Interviewer: The target is a DUF6998 domain-containing protein from Bacteroidota.

Target sequence: MQDELKELFKITKRLKQAYSRSFPLDGRLVGDIGEALVKRDYAVELYPQNNKEYDAYEIGSNRKIQIKASMKYNFSFPFTHCPDYYIAVHINEDSTLEEIYNGKGEVILNYIQNKKRKGYKETYYTLTVGVLRELNKKVSNKDRIKHTIESNGSNSITG

Starting minibinder: MSEKIIRSLRMVMEEVIRMLEEAEEEFDEERRRRRRSGDNDDDDEDEQNQLKTIIEEFERLIDLLQRIIRELAQ

A model of the two together, with the target as the first chain:
């Protein structure tokens, strides 16, 4: 899987450069791949059928999560509903994930309300990596969704 | 497994197949135009080679998407 994804990303990059046209492949495909990669790296289950406010839930706690994955350096945040939990990850060209935000959605909502006019008018708010990293520092460790792959000492798979 | 992801990948693959067909038609049209008018400049040859490269990349992309879908479906 990882080798196929790496090659897929290389091909799409070459096609974008060579064809000089906007490809719809980046948006939808990246999002779906991102959810699969988050399932790989975080202790979550994906919702099998969804058009709901969240994409996944944490195993054990059942905390509900909105996932945003991007190969770019900005992320959308919904205006119509505040997700209980929000994970933003950057997808590297080698298919590894960089965690940009992992915590309660309300931290992000409060930031938006302090910086923008009241405008929950059927649009999303775009957040930069820099803003999300600063907000991520405010998240208590108890409010972080757990990882499955050891990066924070929760590699309890000791098997 | 992730039926949502598999369905989305199939939709992407179908779109790429349509893009491949367009590129193949463009390649064939350019080849016919070149034959009728003869080899009149280097830009025509470079355009042919670029289209060929794009076609090959689309074919590889479709093959990769098929393999990923198969792995997810078991």
């Amino acid at each position: 899987m990882q080798d196929e994804l790496k090659e897929l990303f290389k091909i799409t990059k070459r096609l974008k450069q060579a064809y000089s046209r906007s490809f719809p492949l980046d948006g939808r495909l990246v999002g779906d791949i991102g959810e699969a990669l988050v399932k790989r790296d975080y202790a979550v289950e994906l919702y099998p059928q969804n058009n709901k406010e969240y994409d996944a839930y944490e195993i054990g706690s059942n905390r509900k999560i909105q996932i945003k994955a991007s190969m770019k350096y900005n992320f959308s945040f919904p205006f119509t509903h505040c997700p209980d939990y929000y994970i933003a990850v950057h997808i590297n060209e080698d298919s590894t994930l960089e965690e940009i935000y992992n915590g309660k959605g309300e931290v992000i909502l409060n930031y938006i309300q302090n910086k923008k006019r009241k405008g929950y008018k059927e649009t999303y708010y775009t957040l930069t990596v820099g803003v999300l990293r600063e907000l991520n520092k405010k998240v208590s460790n108890k409010d972080r969704i757990k990882h499955t792959i050891e990066s924070n000492g929760s590699n309890s798979i000791t098997g | 497994m992730s039926e949502k992801i598999i369905r989305s990948l199939r939709m992407v693959m179908e779109e790429v197949i349509r893009m491949l067909e367009e590129a193949e038609e463009e390649f064939d049209e350019e080849r016919r135009r070149r034959r009728r008018s003869g080899d009149n400049d280097d830009d025509d040859e470079d355009e042919q080679n670029q289209l060929k490269t794009i076609i090959e990349e689309f074919e590889r992309l479709i093959d990769l998407l098929q393999r990923i879908i198969r792995e997810l479906a078991q």

Designer: Every structure and outcome here is computed, with each swap's effect inferred from predictions rather than measured.

Interviewer: Would Met19→Ala with Phe58→Tyr make the binder a stronger or weaker candidate?

Designer: Stronger, by prediction, so this becomes the baseline. Both positions give up contact with target Phe23, though Tyr58 stays against target Leu15. Meanwhile, binder Gln50 and Thr53 settle against target Tyr19, and binder Glu57 reaches target Ile11. The second helix may sit better, but neither swap can take sole credit.

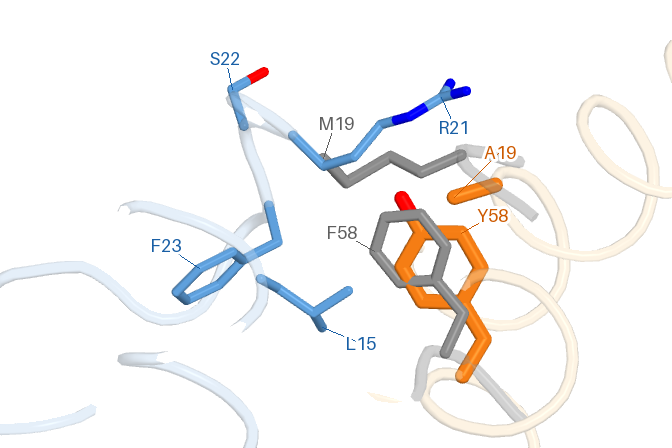
Phe58→Tyr and Met19→Ala near target Leu15, Arg21 and Phe23, with old side chains gray, new ones orange and target residues blue. Throughout, dashed lines are the polar contacts of just the one model drawn; the discussion ignores those that don't recur across predictions.

Interviewer: Do Glu71→Ser and Leu72→Ala leave binding intact?

Designer: No, they impair predicted binding, and the baseline stays. Both original side chains rest against target Met1, and Glu71 also hydrogen-bonds to its backbone. The shorter replacements lose touch, and binder Ile68 lets go of Met1 too, suggesting this end needs side chains with some reach.

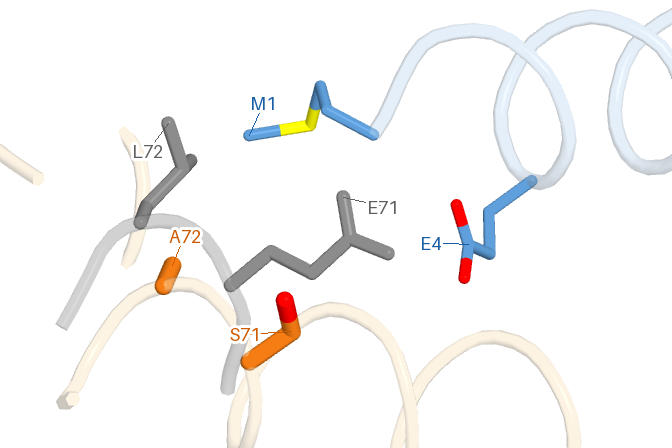
Glu71→Ser and Leu72→Ala near target Met1 and Glu4.

Interviewer: Do Glu47→Gln, Ile54→Asp and Ile68→Met reduce binding?

Designer: Yes, sharply in the prediction, which finds no reliable docking. In the baseline, Glu47 has no lasting contact, Ile54 lies against target Tyr19 and Arg21, and Ile68 covers target Met1, Glu4 and Leu5. Putting a charge against the tyrosine ring could be costly, but the swaps aren't separated here.

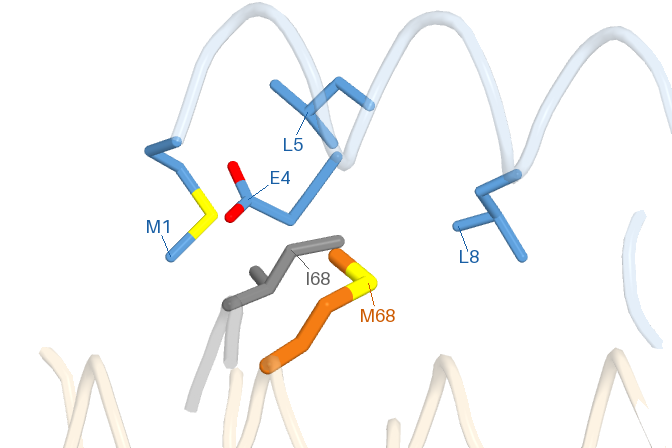
Ile68→Met near target Met1, Glu4, Leu5 and Leu8.

Interviewer: How would a binder carrying Tyr58→Arg, Leu64→Ser and Leu65→Met fare?

Designer: Likely far worse than the baseline, with no dependable placement predicted. Tyr58 normally meets target Leu15, and both leucines meet target Leu8. Charged arginine and small, polar serine plausibly make poor partners for those greasy side chains.

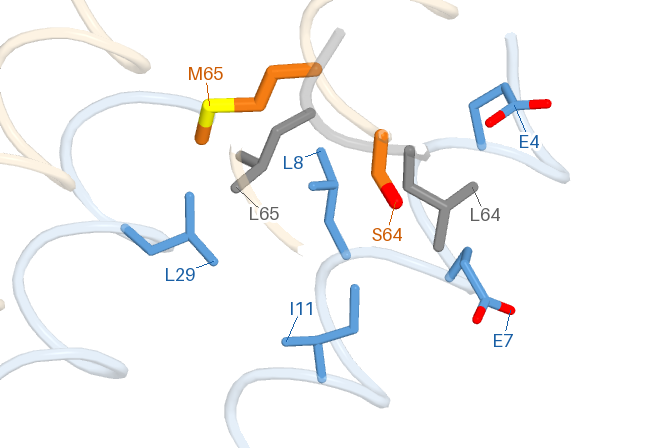
Leu64→Ser and Leu65→Met near target Glu4, Glu7, Leu8 and Ile11.

Interviewer: Is a variant with Glu26→Trp and Leu64→Met stronger or weaker?

Designer: Much weaker, it seems; the modelled complex is too uncertain to read. Tryptophan cannot keep Glu26's salt bridge to target Arg21, and flexible methionine may fit less well than Leu64 against target Glu4, Glu7 and Leu8. Either could matter.

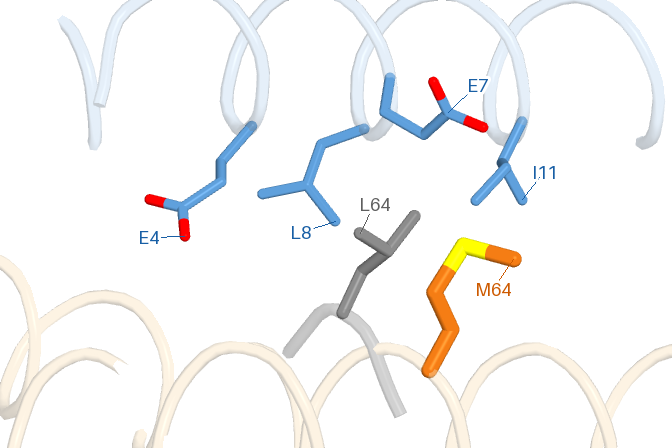
Leu64→Met near target Glu4, Glu7, Leu8 and Ile11.

Interviewer: Does binding survive Glu15→Gln, Asp43→Glu and Glu71→Ile?

Designer: Yes, predicted binding is essentially untouched, and the baseline stands. Gln15 stays against target Pro24 but loses the salt bridge to target Arg28, while position 43 remains out of contact. Ile71 still touches target Met1, giving up a hydrogen bond but also a negative charge beside target Glu4. Those effects may offset each other.

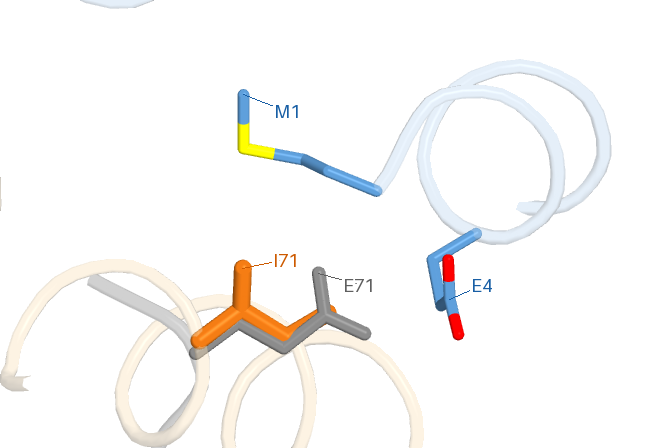
Glu71→Ile near target Met1 and Glu4.

Interviewer: Do Ile5→Tyr, Tyr58→Phe and Leu72→Phe weaken binding?

Designer: Yes, greatly, in a prediction that cannot place the binder with confidence. The original residues touch target Ala36, Leu15 and Met1, respectively. Since the starting design docks with Phe58, I suspect crowding by the new rings at 5 or 72.

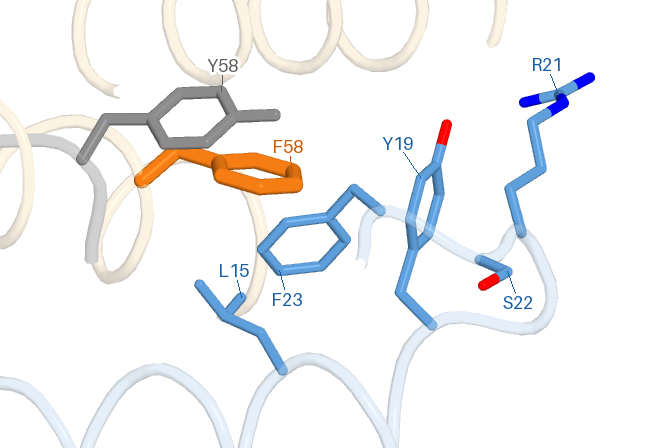
Tyr58→Phe near target Leu15, Tyr19, Arg21 and Phe23.

Interviewer: How would Val12→Ile with Leu64→Asp compare with the baseline?

Designer: Likely far worse, with no trustworthy arrangement predicted. Val12 touches target Leu29, and isoleucine is a modest enlargement. Aspartate, however, would put a negative charge beside target Glu4 and Glu7 and remove hydrophobic cover from target Leu8, making it the likelier cause.

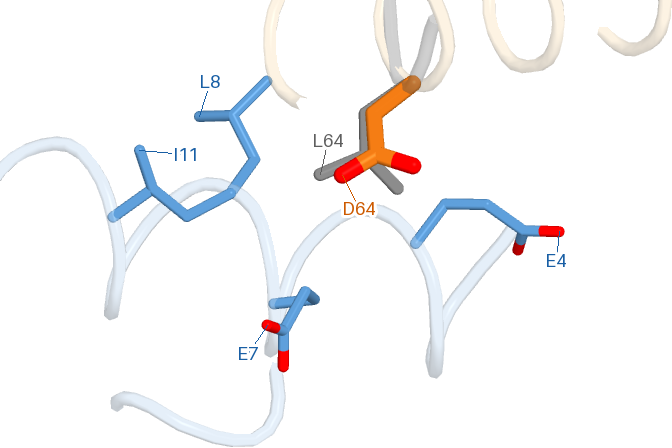
Leu64→Asp, laid onto the baseline's pose, near target Glu4, Glu7, Leu8 and Ile11.

Interviewer: Would Leu9→Ile, Glu26→Ile and Ile68→Leu give a stronger or weaker candidate?

Designer: Far weaker, it seems, and the predicted docking is unreliable. Leu9 only grazes target Leu29, while Ile68 sits against target Met1, Glu4 and Leu5; both swaps change shape rather than chemistry. As with Glu26→Trp, the salt bridge to target Arg21 is removed, which suggests it matters without proving so.

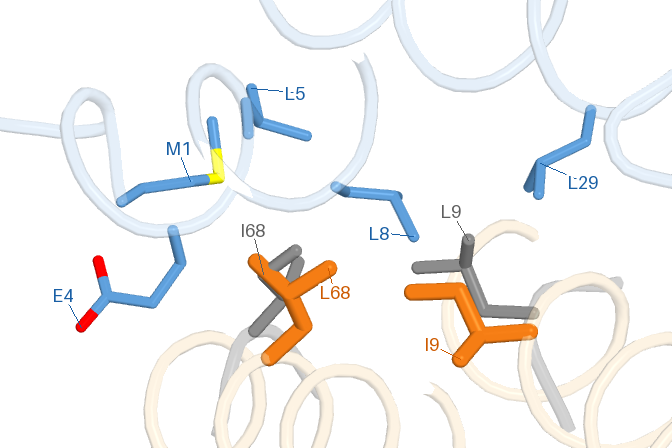
Ile68→Leu and Leu9→Ile near target Met1, Glu4, Leu5, Leu8 and Leu29.

Interviewer: Do Val12→Phe, Glu21→Ala and Leu64→Val preserve binding?

Designer: Yes, and they greatly improve predicted binding, giving a new baseline. Where Val12 reaches only target Leu29, Phe12 also meets target Phe23 and Leu25, apparently filling out a hydrophobic patch. Val64 keeps leucine's partners, and binder position 21 makes no steady contact either way. Binder Arg67 also gains a salt bridge to target Glu7. The new ring is an appealing explanation, but it isn't tested alone.

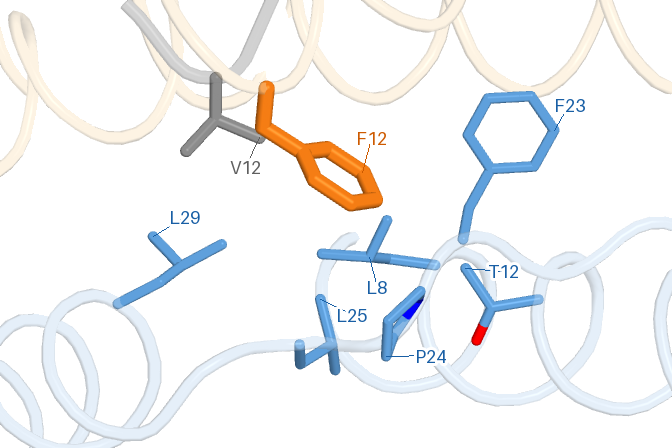
Val12→Phe near target Phe23, Leu25 and Leu29.

Interviewer: Do Glu15→Arg and Glu71→Ile reduce binding?

Designer: No, predicted binding holds, and the baseline is unchanged. Glu15 now just brushes target Phe23, and arginine only skims target Ser22, Phe23 and Pro24, which may explain why reversing the charge matters little. Ile71 loses the backbone hydrogen bond but rests against target Met1 and Glu4.

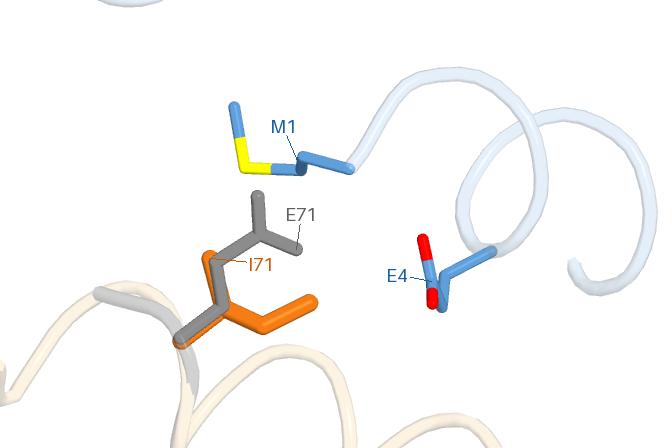
Glu71→Ile beside target Met1 and Glu4.

Interviewer: How would the binder fare with Glu15→Phe, Glu57→Trp and Leu65→Trp?

Designer: Likely far worse; no convincing complex is predicted. Glu57 normally pairs with target Arg14 and touches target Leu15, while Leu65 meets target Leu8. The tryptophans remove that salt bridge and may overcrowd the helix face, though a contribution from Phe15 can't be excluded.

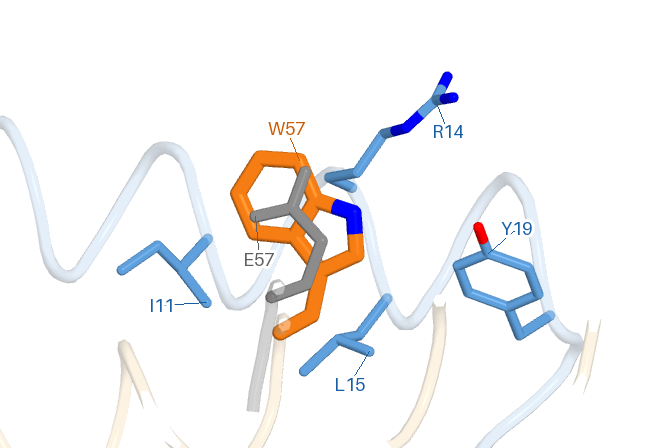
Glu57→Trp near target Ile11, Arg14, Leu15 and Tyr19.

Interviewer: Do Met11→Gln and Tyr58→Trp make a stronger or weaker candidate?

Designer: Much weaker, the prediction says. Position 11 has no steady target contact before or after. Trp58 keeps target Leu15 and Phe23 but trades target Arg21 for Tyr19. Around it, binder Ala19, Gln50 and Ile54 lose their contacts with target Phe23, Tyr19 and Arg21, respectively, so the larger ring may be displacing its neighbours.

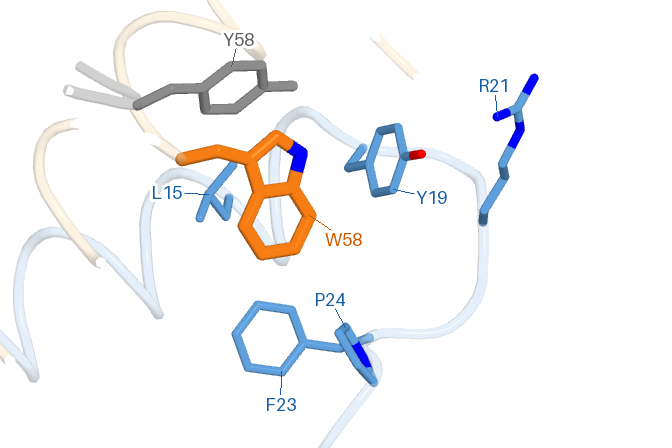
Tyr58→Trp near target Leu15, Tyr19, Arg21 and Phe23.

Interviewer: Is binding left intact by Lys4→Asp, Leu65→Lys and Glu71→Met?

Designer: No, predicted binding is badly impaired, and the binder's position becomes uncertain. Lys4 forms salt bridges with target Asp32 and Glu35, which aspartate would be expected to repel. Lys65 would also bring a charge against target Leu8. Met71 seems less suspect, since isoleucine is tolerated there.

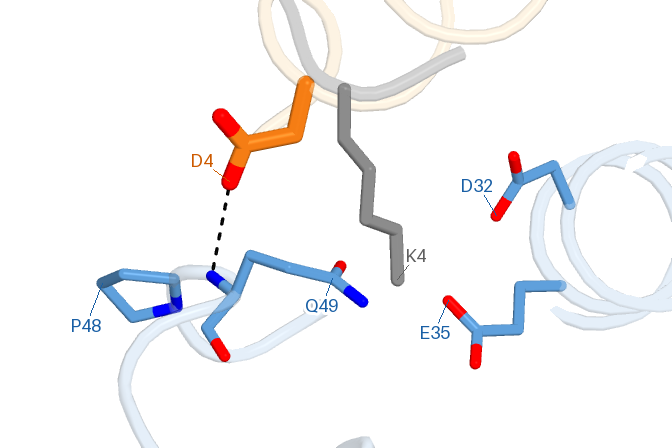
Lys4→Asp near target Asp32, Glu35 and Gln49.

Interviewer: Do Ile5→Leu and Glu15→Gln lower binding?

Designer: No, they raise predicted binding, and both enter the baseline. Leu5 keeps isoleucine's contact with target Asp32 and adds target Ile33, while binder Ser8 gains contact with target Leu29. Gln15 only grazes target Phe23, as glutamate does. That points toward leucine's shape as the benefit, although the swaps come together.

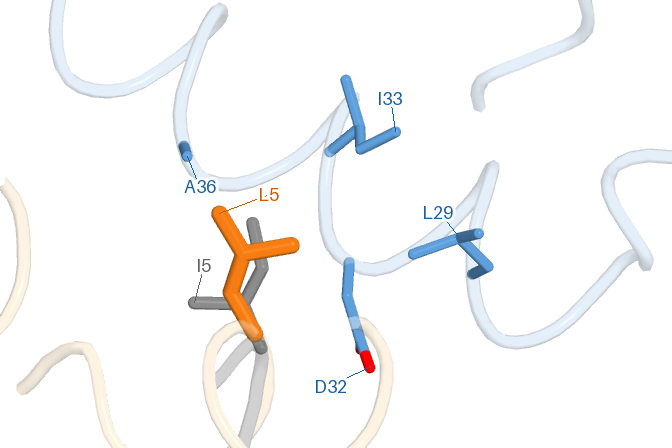
Ile5→Leu near target Leu29, Asp32, Ile33 and Ala36.

Interviewer: Were the binder to carry Glu47→Gln and Ile54→Asp, how would it do?

Designer: Worse, by prediction, so the baseline stays. Position 47 remains out of contact. Asp54 hydrogen-bonds to target Ser20 but abandons isoleucine's packing against target Tyr19 and Arg21, and binder Gln50 and Thr53 lose Tyr19 too. The new bond apparently cannot repay the lost packing.

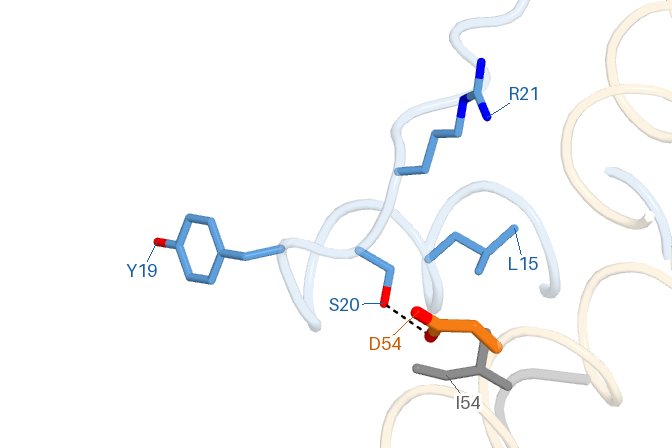
Ile54→Asp near target Tyr19, Ser20 and Arg21.

Interviewer: Would Val16→Thr, Ile68→Met and Glu71→Ile be stronger or weaker?

Designer: Neither; the prediction is about equivalent, so they aren't kept. Thr16, similar in shape to valine, stays against target Phe23. Met68 keeps isoleucine's partners and adds target Leu8, while Ile71 again touches target Met1 and Glu4 without the hydrogen bond. Methionine is thus tolerable at 68, at least in this setting.

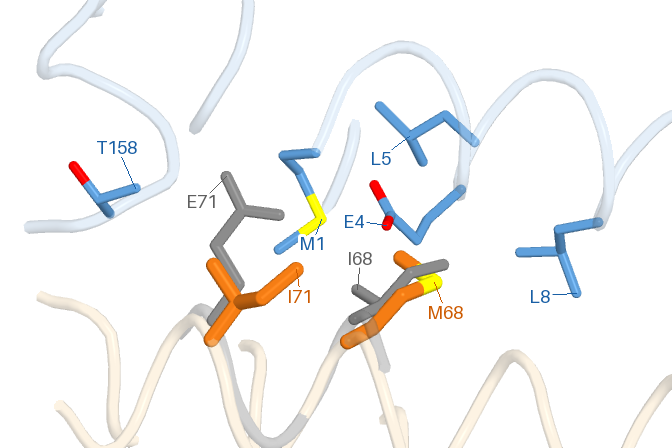
Ile68→Met and Glu71→Ile near target Met1, Glu4, Leu5 and Leu8.

Interviewer: Which design comes out best overall?

Designer: The one carrying Ile5→Leu, Val12→Phe, Glu15→Gln, Met19→Ala, Glu21→Ala, Phe58→Tyr and Leu64→Val. It is predicted to bind far better than the start, with a confidently modelled interface.

Final sequence: MSEKLIRSLRMFMEQVIRALAEAEEEFDEERRRRRRSGDNDDDDEDEQNQLKTIIEEYERLIDVLQRIIRELAQ

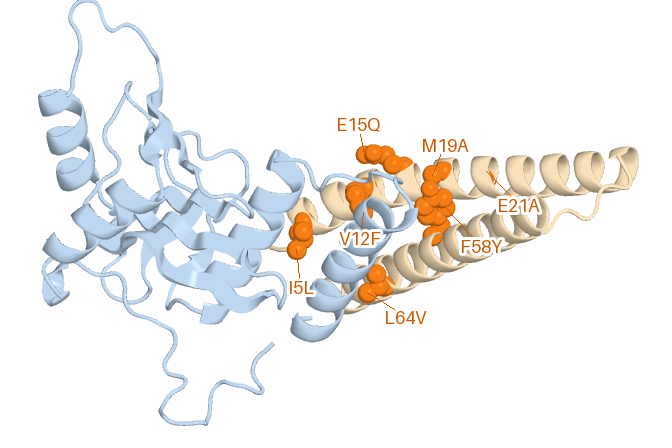
The whole final complex, with the target pale blue, the binder pale orange and side chains that differ from the start as orange spheres.

Interviewer: What does this target want from a binder?

Designer: The predictions favor well-fitted hydrophobic side chains on both helices. On the first, that means leucine at 5 against target Ile33 and phenylalanine at 12 against target Phe23, Leu25 and Leu29. On the second, it means isoleucine at 54 against target Tyr19, tyrosine at 58 against target Leu15 and Phe23, and aliphatic residues at 61, 64, 65 and 68 along target Leu5, Leu8 and Ile11. Position 71 appears to need enough reach to touch target Met1, while 15 is fairly permissive.

Around that core, they favor complementary charges: binder Lys4 with target Asp32 and Glu35, binder Glu26 with target Arg21, binder Glu57 with target Arg14, and binder Arg67 with target Glu4 and Glu7.

Since every round combines swaps, these preferences are inferences. The predictions argue against aspartate at 4, 54 or 64, positive charge at 58 or 65, tryptophan at 57, 58 or 65, and shortening 71 and 72 together.